# Side-chain swaps in a minibinder against an HxlR family regulator

The target was an HxlR family transcriptional regulator from Bacteroidota, or possibly one domain of it. Its binding site combined helical surfaces with neighbouring loops, and mixed hydrophobic side chains with amides and positive charges.

Target sequence: MRKTTSTNYENQQQLEEYCDAAYALHCISGRWKLSLLVQLQQSDLRFSELRQALPLITERILSLQLKELETAGLISKQTGTTAGKNGAMAYTLSPGGKALAPVIKALANWGGAYKPLPAMV

Starting 81-residue minibinder: DEEAIRELKQQIRNVKRAYELLENGKISIDIAQKVIAVAQFFAFFYKDVESEEVQELRKELKKRIKELQELLIEVAKAENQ

Backbone model:
């Protein structure tokens, strides 16, 4: 049976099989993915523009994060269009990436409603 | 408009609180970065709402985000030393 050949491969297949919520949480977890998705919600951006928007990210980490988001089907790389002048490559949210907007809103609202209050009534 | 006003006011409070906590070393740059991302999300989400109050709140939120981003960069530089 083609199981347990690679930890990364097996984990990705299990997320797809078992829990849509676990998949969604994985897509926005970590230091950079939420920030990247929010930047791309605002406009299509080139690699260099994403570096400028997130100045703490290294070039190597940005490349890895964008590859993971692209593999997850949340972003795509496009040439020459609305975001990029003169044929430059730009990243854009896929329909799936755009559909995360209500999820982000719901998480923020839940946190606001249920996180502990700093003071008593 | 009610939902937008409520949510934007909450984000302004969140950003102001995160600024205080980051300035005092009480939260990490990672947490502050997430606060910025969520605040930016709401500022953009309501960009086309035709309400003077909503747009004034968006303007204030964007100002607060910029201030927190600048502090975050300064703190990150200090931590790399």
């Amino acid at each position: 049976m083609r199981k347990t050949t690679s930890t990364n491969y097996e984990n990705q297949q299990q997320l797809e099989e078992y829990c849509d919520a676990a998949y969604a949480l994985h897509c926005i977890s970590g230091r950079w993915k939420l920030s990247l998705l929010v930047q791309l919600q605002q406009s299509d951006l080139r690699f260099s523009e994403l570096r400028q928007a997130l100045p703490l990210i290294t070039e190597r980490i940005l490349s890895l994060q964008l590859k993971e988001l692209e593999t997850a089907g949340l972003i795509s790389k496009q040439t020459g269009t609305t975001a990029g002048k003169n044929g430059a490559m730009a990243y854009t949210l896929s329909p799936g990436g755009k559909a995360l907007a209500p999820v982000i809103k719901a998480l923020a609202n839940w946190g606001g409603a249920y996180k502990p209050l700093p003071a008593m009534v | 408009d009610e939902e937008a006003i409520r949510e934007l006011k909450q984000q302004i409070r969140n950003v102001k609180r995160a600024y205080e906590l980051l300035e005092n070393g009480k939260i990490s740059i990672d947490i502050a970065q997430k606060v910025i991302a969520v605040a930016q999300f709401f500022a953009f989400f309501y960009k086309d709402v035709e309400s003077e109050e909503v747009q004034e709140l968006r303007k204030e939120l964007k100002k607060r985000i910029k201030e927190l981003q600048e502090l975050l960069i300064e703190v990150a530089k200090a931590e790399n030393q």

Binder helix 2 ran across the site, from the target's G30 and R31, past L34 and V38, to K105 and A108. Helix 1 brought acidic residues to target K105, and helix 3 rested against the target loop at P55 and L56. All structures and effects on binding were computed, not measured. Each mutant was built from and compared with the working design, the best sequence up to that point.

## Helix 2 and its flanks

Q33E + F44W scored above the starting sequence and became the working design. Binder Q33 had hydrogen-bonded to the backbone of target R31; E33 formed a salt bridge with that arginine and stayed against target W32. The larger W44 ring covered target Q41 and Q42, as phenylalanine had. Binder D30 lost its own bridge to R31, and binder F41 lost contact with target Q41. This mutant alone could not assign the gain to either swap.

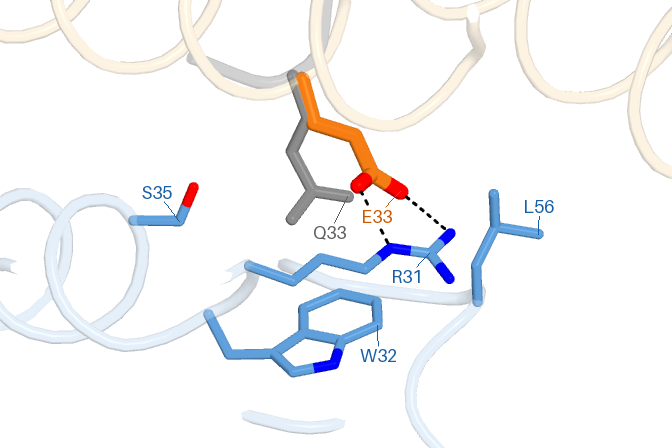
Q33E is shown near target R31, W32, S35 and L56, with the old side chain gray, the new one orange and target residues blue. Throughout, dashed lines are the polar contacts of just the one model drawn; the text follows the consensus of the predictions, so the two can differ.

E3Q + A37I was a far poorer predicted binder and was discarded. Neutral Q3 gave up the salt bridge to target K105. Binder A37 had sat against target L34 and S35; isoleucine also reached target V38, while binder E33 came away from target W32. The branched side chain may have been too bulky for this close approach between helices.

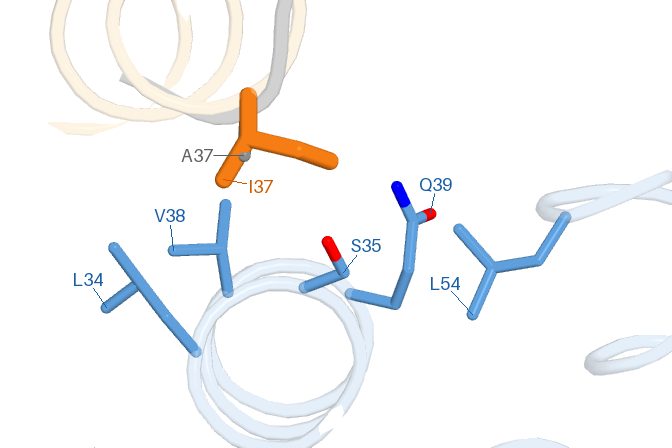
A37I is shown among target L34, S35, V38, Q39 and L54.

F42N scored far below the working design. Binder F42 had lain against target K105 and A108, and without it the complex could not be modelled reliably. A small, polar amide was probably a poor substitute for a ring covering an alanine and the hydrocarbon stem of a lysine.

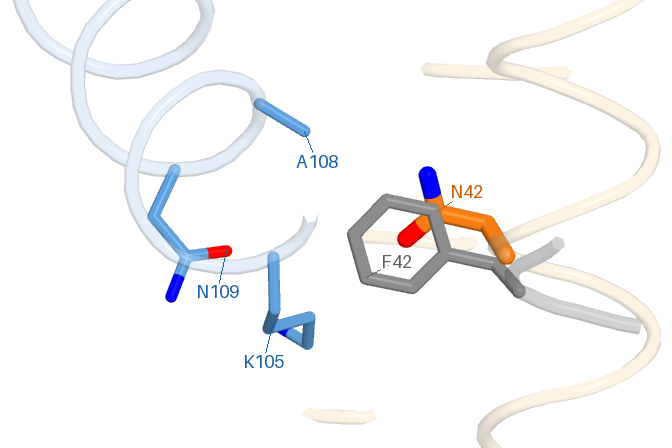
F42N is shown beside target K105, A108 and N109.

W44Q + F45E was predicted to destabilize the complex severely. Binder W44 had covered target Q41 and Q42, and binder F45 had leaned on target K105. No dependable binding arrangement emerged for the mutant. Lost aromatic surface was a plausible cause, even though glutamate could in principle attract the lysine, but the swaps were not separated.

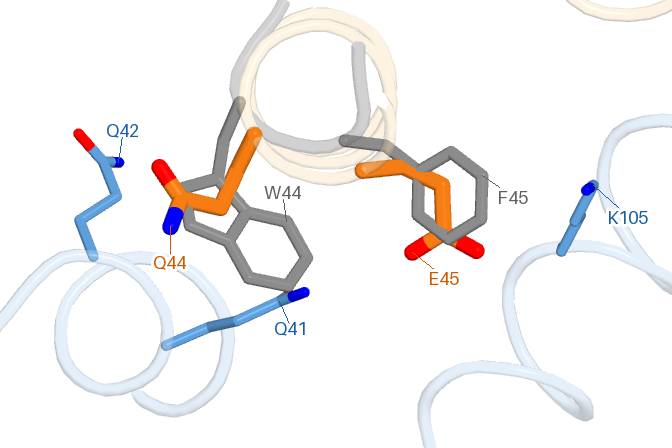
W44Q + F45E is shown with target Q41, Q42 and K105.

R17S + E33Q scored about level with the working design and was not kept. Serine lost binder R17's faint contact with target P118. Binder Q33 returned to the backbone hydrogen bond with target R31, and binder D30 recovered its salt bridge there. One acid apparently could stand in for the other, which hinted that W44 had contributed to the earlier gain.

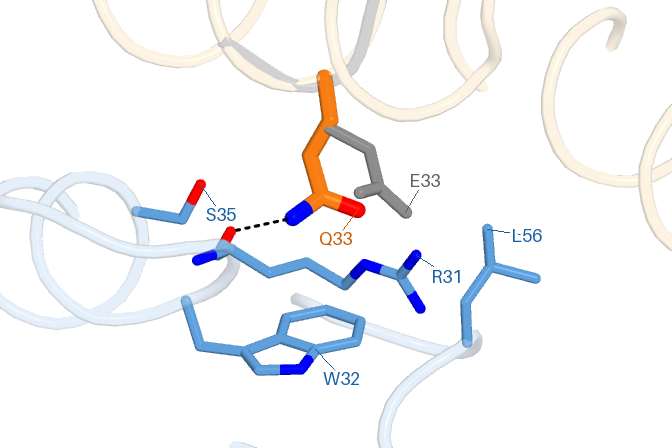
E33Q is shown near target R31, W32, S35 and L56.

D30E was predicted to bind more tightly and was carried forward. Both aspartate and glutamate lay against target R31. The extra methylene may have let the side chain meet the arginine more comfortably, although no new contact accounted for the gain.

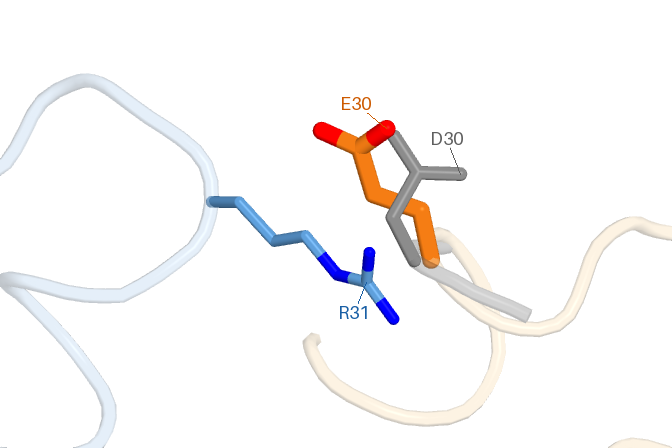
D30E is shown next to target R31.

Q40L + F42T scored below the new working design. Leucine could not reproduce binder Q40's hydrogen bond to target Q39 and only grazed the nearby surface. Threonine made no lasting contact where binder F42 had met target K105 and A108. Either loss could have caused the decline.

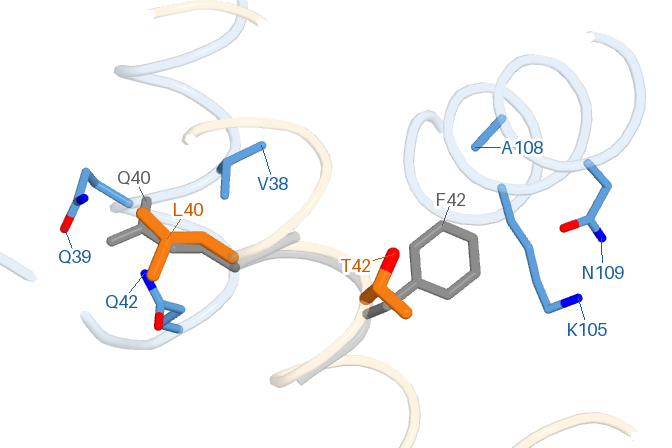
Q40L + F42T is shown with target V38, Q39, Q42, K105, A108 and N109.

## Polar contacts at target K105, N109 and G30

E3Q + R17D left predicted binding essentially unchanged and was not adopted. Binder Q3 only brushed target K105 and N109 in place of the former salt bridge, and binder D17 lost the arginine's contact with target P118. Both interactions appeared dispensable, pointing to A37I as the likelier source of the earlier drop with E3Q + A37I.

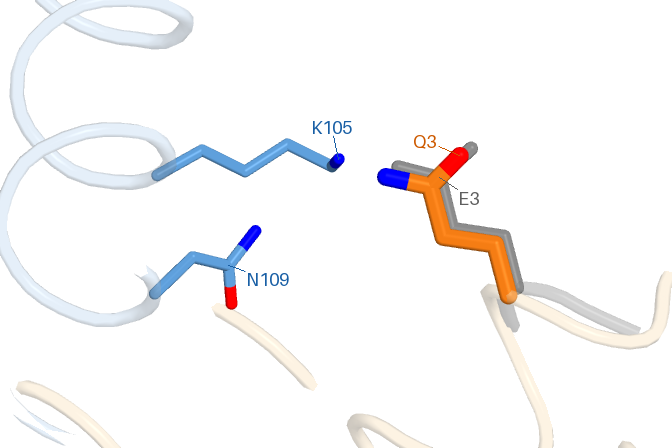
E3Q is shown beside target K105 and N109.

E7D scored about the same as the working design, which retained glutamate. The shorter acid preserved both the salt bridge to target K105 and the hydrogen bond to target N109, which probably explained the tolerance. Binder K34 also gained a contact with target R31, without evident benefit.

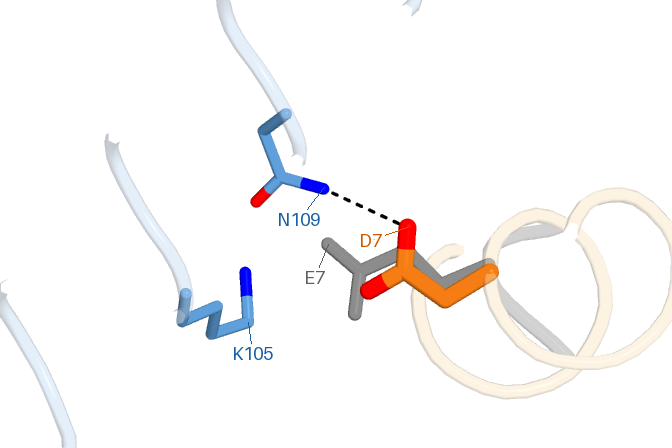
E7D is shown with target K105 and N109.

K34N was predicted to bind more weakly. Binder K34 had donated a hydrogen bond to the backbone of target G30, whereas asparagine only skimmed target G30, R31 and L34. Although an amide can also donate hydrogen bonds, it was probably too short to reach the loop.

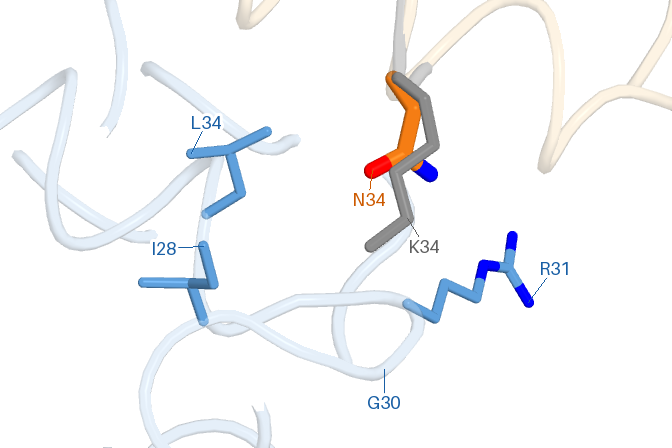
K34N is shown among target I28, G30, R31 and L34.

E7P was a poorer predicted binder. Proline lost the salt bridge to target K105 and the hydrogen bond to target N109, both of which aspartate had preserved. Lacking a backbone amide hydrogen, it may also have disturbed binder helix 1.

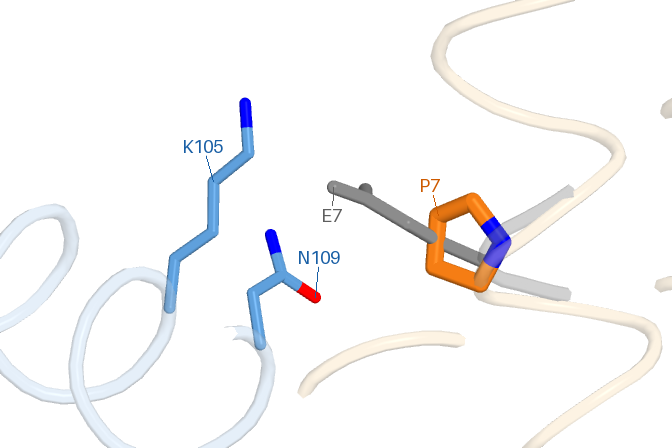
E7P is shown near target K105 and N109.

## The hydrophobic face and neighbouring loops

E23K + F41L was predicted to stabilize the complex, and both swaps entered the working design. Binder position 23 made no persistent target contact before or after. Leucine kept F41's contacts with target V38, A101 and I104 but no longer met target K105. Binder Y46 now lay against that lysine and hydrogen-bonded to it, while binder F42 reached target N109. The smaller leucine may have let its neighbours settle closer, but an indirect effect of the charge reversal at position 23 could not be excluded.

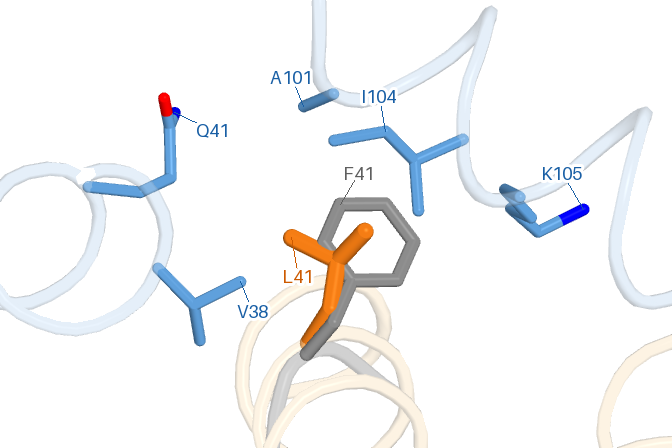
F41L is shown among target V38, Q41, A101, I104 and K105.

A76M scored far below this working design. Methionine on binder helix 3 contacted target L56, as alanine had. Elsewhere, a salt bridge between binder E30 and target R31, present in the working design by this stage, disappeared. The longer side chain may have shifted the binder, though the contacts explained little of so large a drop.

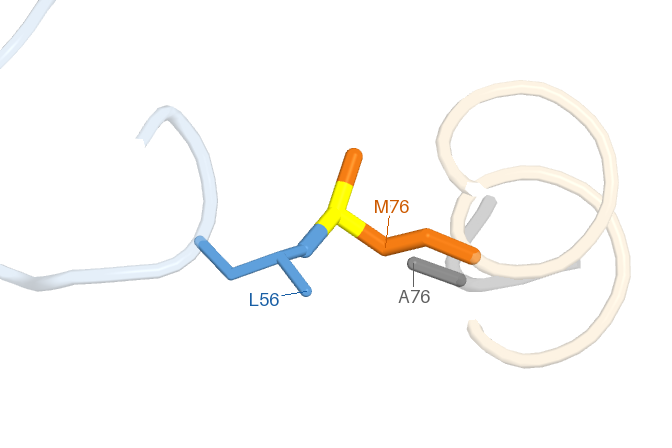
A76M is shown next to target L56.

F45L made no appreciable difference to predicted binding and was not carried forward. Leucine still rested on target K105, although binder F42 lost target N109 and binder Y46 lost its close fit against the lysine. Position 45 therefore seemed not to require an aromatic ring when another hydrophobic side chain took its place.

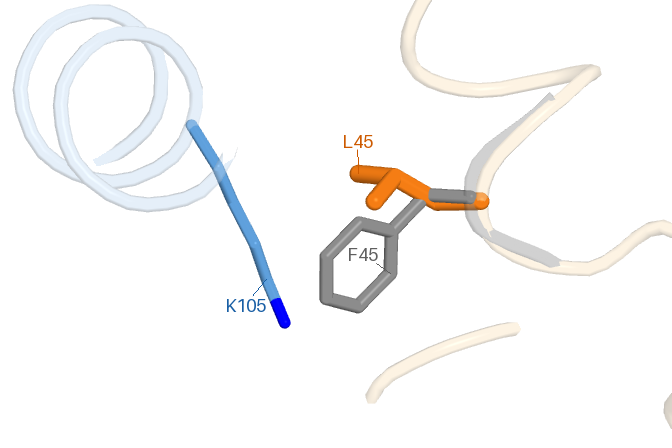
F45L is shown beside target K105.

E30K scored on a par with the working design, so glutamate stayed. Lysine still lay along target R31, but replaced the salt bridge with a close approach of two positive charges. This tolerance argued against charge as the main requirement at binder position 30. Together with D30E, it suggested that length and contact along the arginine mattered more.

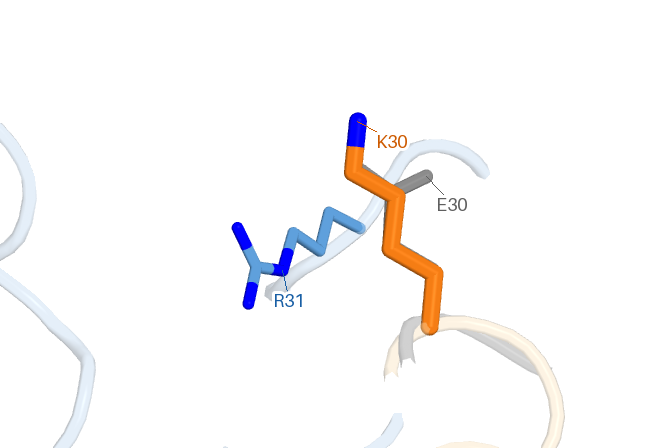
E30K is shown with target R31.

F42W was predicted to weaken binding. Tryptophan met the same target residues as phenylalanine: K105, A108 and N109. Around it, binder E3 lost its bridge to K105, and binder E7 and Y46 no longer fitted closely against N109 and K105, respectively. Binder F45 gained target A101, but on balance the larger ring appeared to unsettle its neighbours.

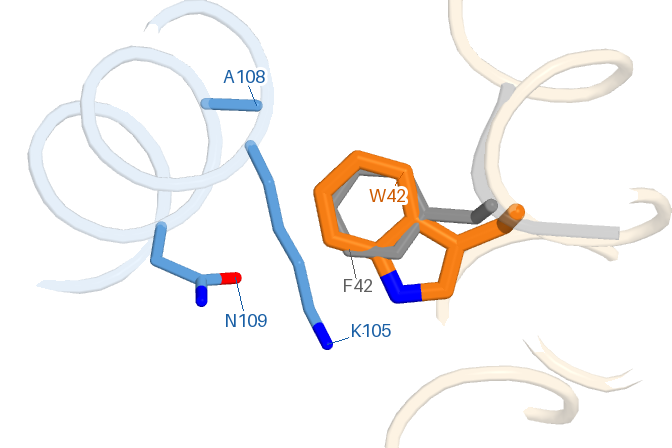
F42W is shown near target K105, A108 and N109.

V38F + F42Q was a much poorer predicted binder. Binder V38 had made only glancing contact with target L34 and A108; phenylalanine pressed against both and against target I104. Binder Q42 exchanged the ring's broad contact for a hydrogen bond to target N109, and binder A37 came away from target S35. The result echoed the other polar swaps at position 42, although crowding by F38 could also have contributed.

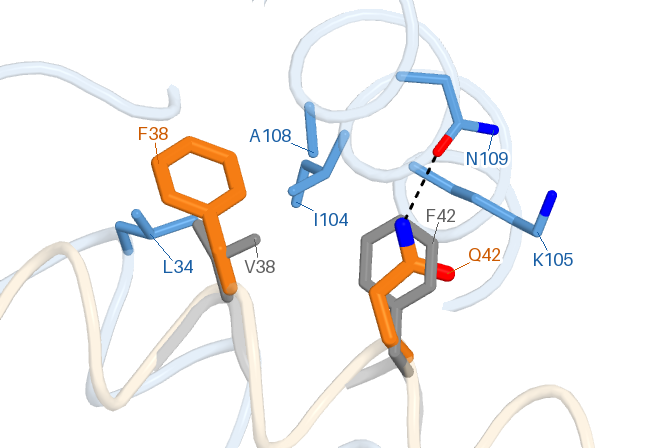
V38F + F42Q is shown with target L34, I104, K105, A108 and N109.

## The target surface around W32 and S35

E7D + E33Q was predicted to bind far more weakly. Binder D7 kept the bridge to target K105 but this time lost target N109. Binder Q33 touched target W32 and L54 without bridging to target R31, and binder R17 came near the similarly charged target K115. Each swap had been tolerated in an earlier mutant, so their cost apparently depended on being combined or on the intervening changes to the design.

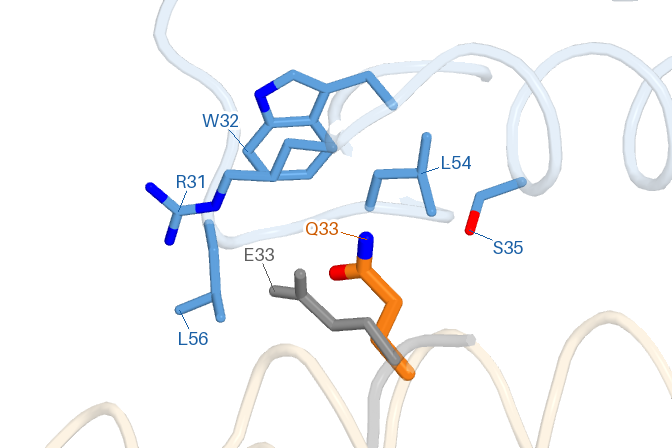
E33Q is shown among target R31, W32, S35, L54 and L56.

A37M scored far below the working design. Like isoleucine before it, methionine added target V38 to alanine's contacts with target L34 and S35, while binder E33 lost target W32. The recurrence of this pattern with a single swap supported the inference that bulk at position 37 displaced helix 2.

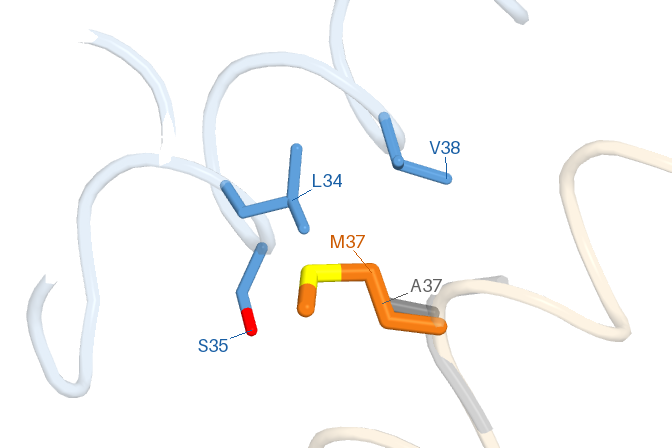
A37M is shown beside target L34, S35 and V38.

## The complete interface

The best design carried E23K + D30E + Q33E + F41L + F44W. It scored far above the starting sequence, and its interface was modelled with confidence.

Final sequence: DEEAIRELKQQIRNVKRAYELLKNGKISIEIAEKVIAVAQLFAWFYKDVESEEVQELRKELKKRIKELQELLIEVAKAENQ

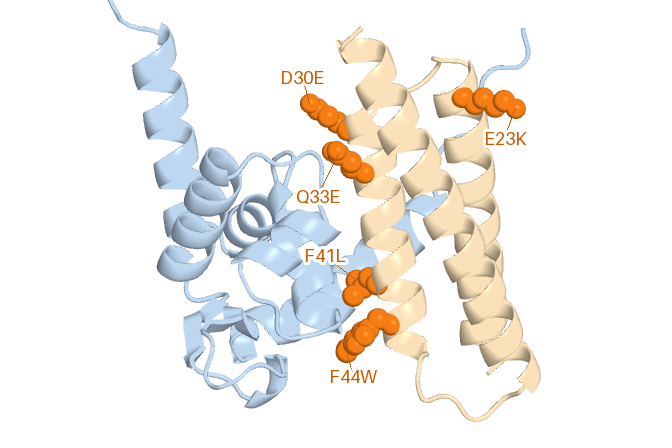
The whole final complex is shown with the target pale blue, the binder pale orange and the side chains that differ from the start as orange spheres.

The predictions favored a closely fitted hydrophobic face on binder helix 2. Phenylalanine at position 42, against target K105, A108 and N109, outperformed both asparagine and tryptophan. Leucine at 41 and tryptophan at 44 belonged to improved mutants, though neither was tested alone, and position 45 accepted phenylalanine or leucine. Alanine was preferred at binder positions 37 and 76, facing target L34 and S35 and target L56, respectively.

Around this face, the predictions favored binder K34 reaching the target G30 backbone, and an acid at position 7 engaging both target K105 and N109. Near target R31, they favored a side chain longer than aspartate at binder position 30, with either charge tolerated, and glutamate was the safer choice at 33. Binder positions 3 and 17 appeared permissive. The changes to avoid were added bulk at 37 or 76, polar or oversized residues at 42, polar replacement of 44 and 45 together, asparagine at 34 and proline at 7.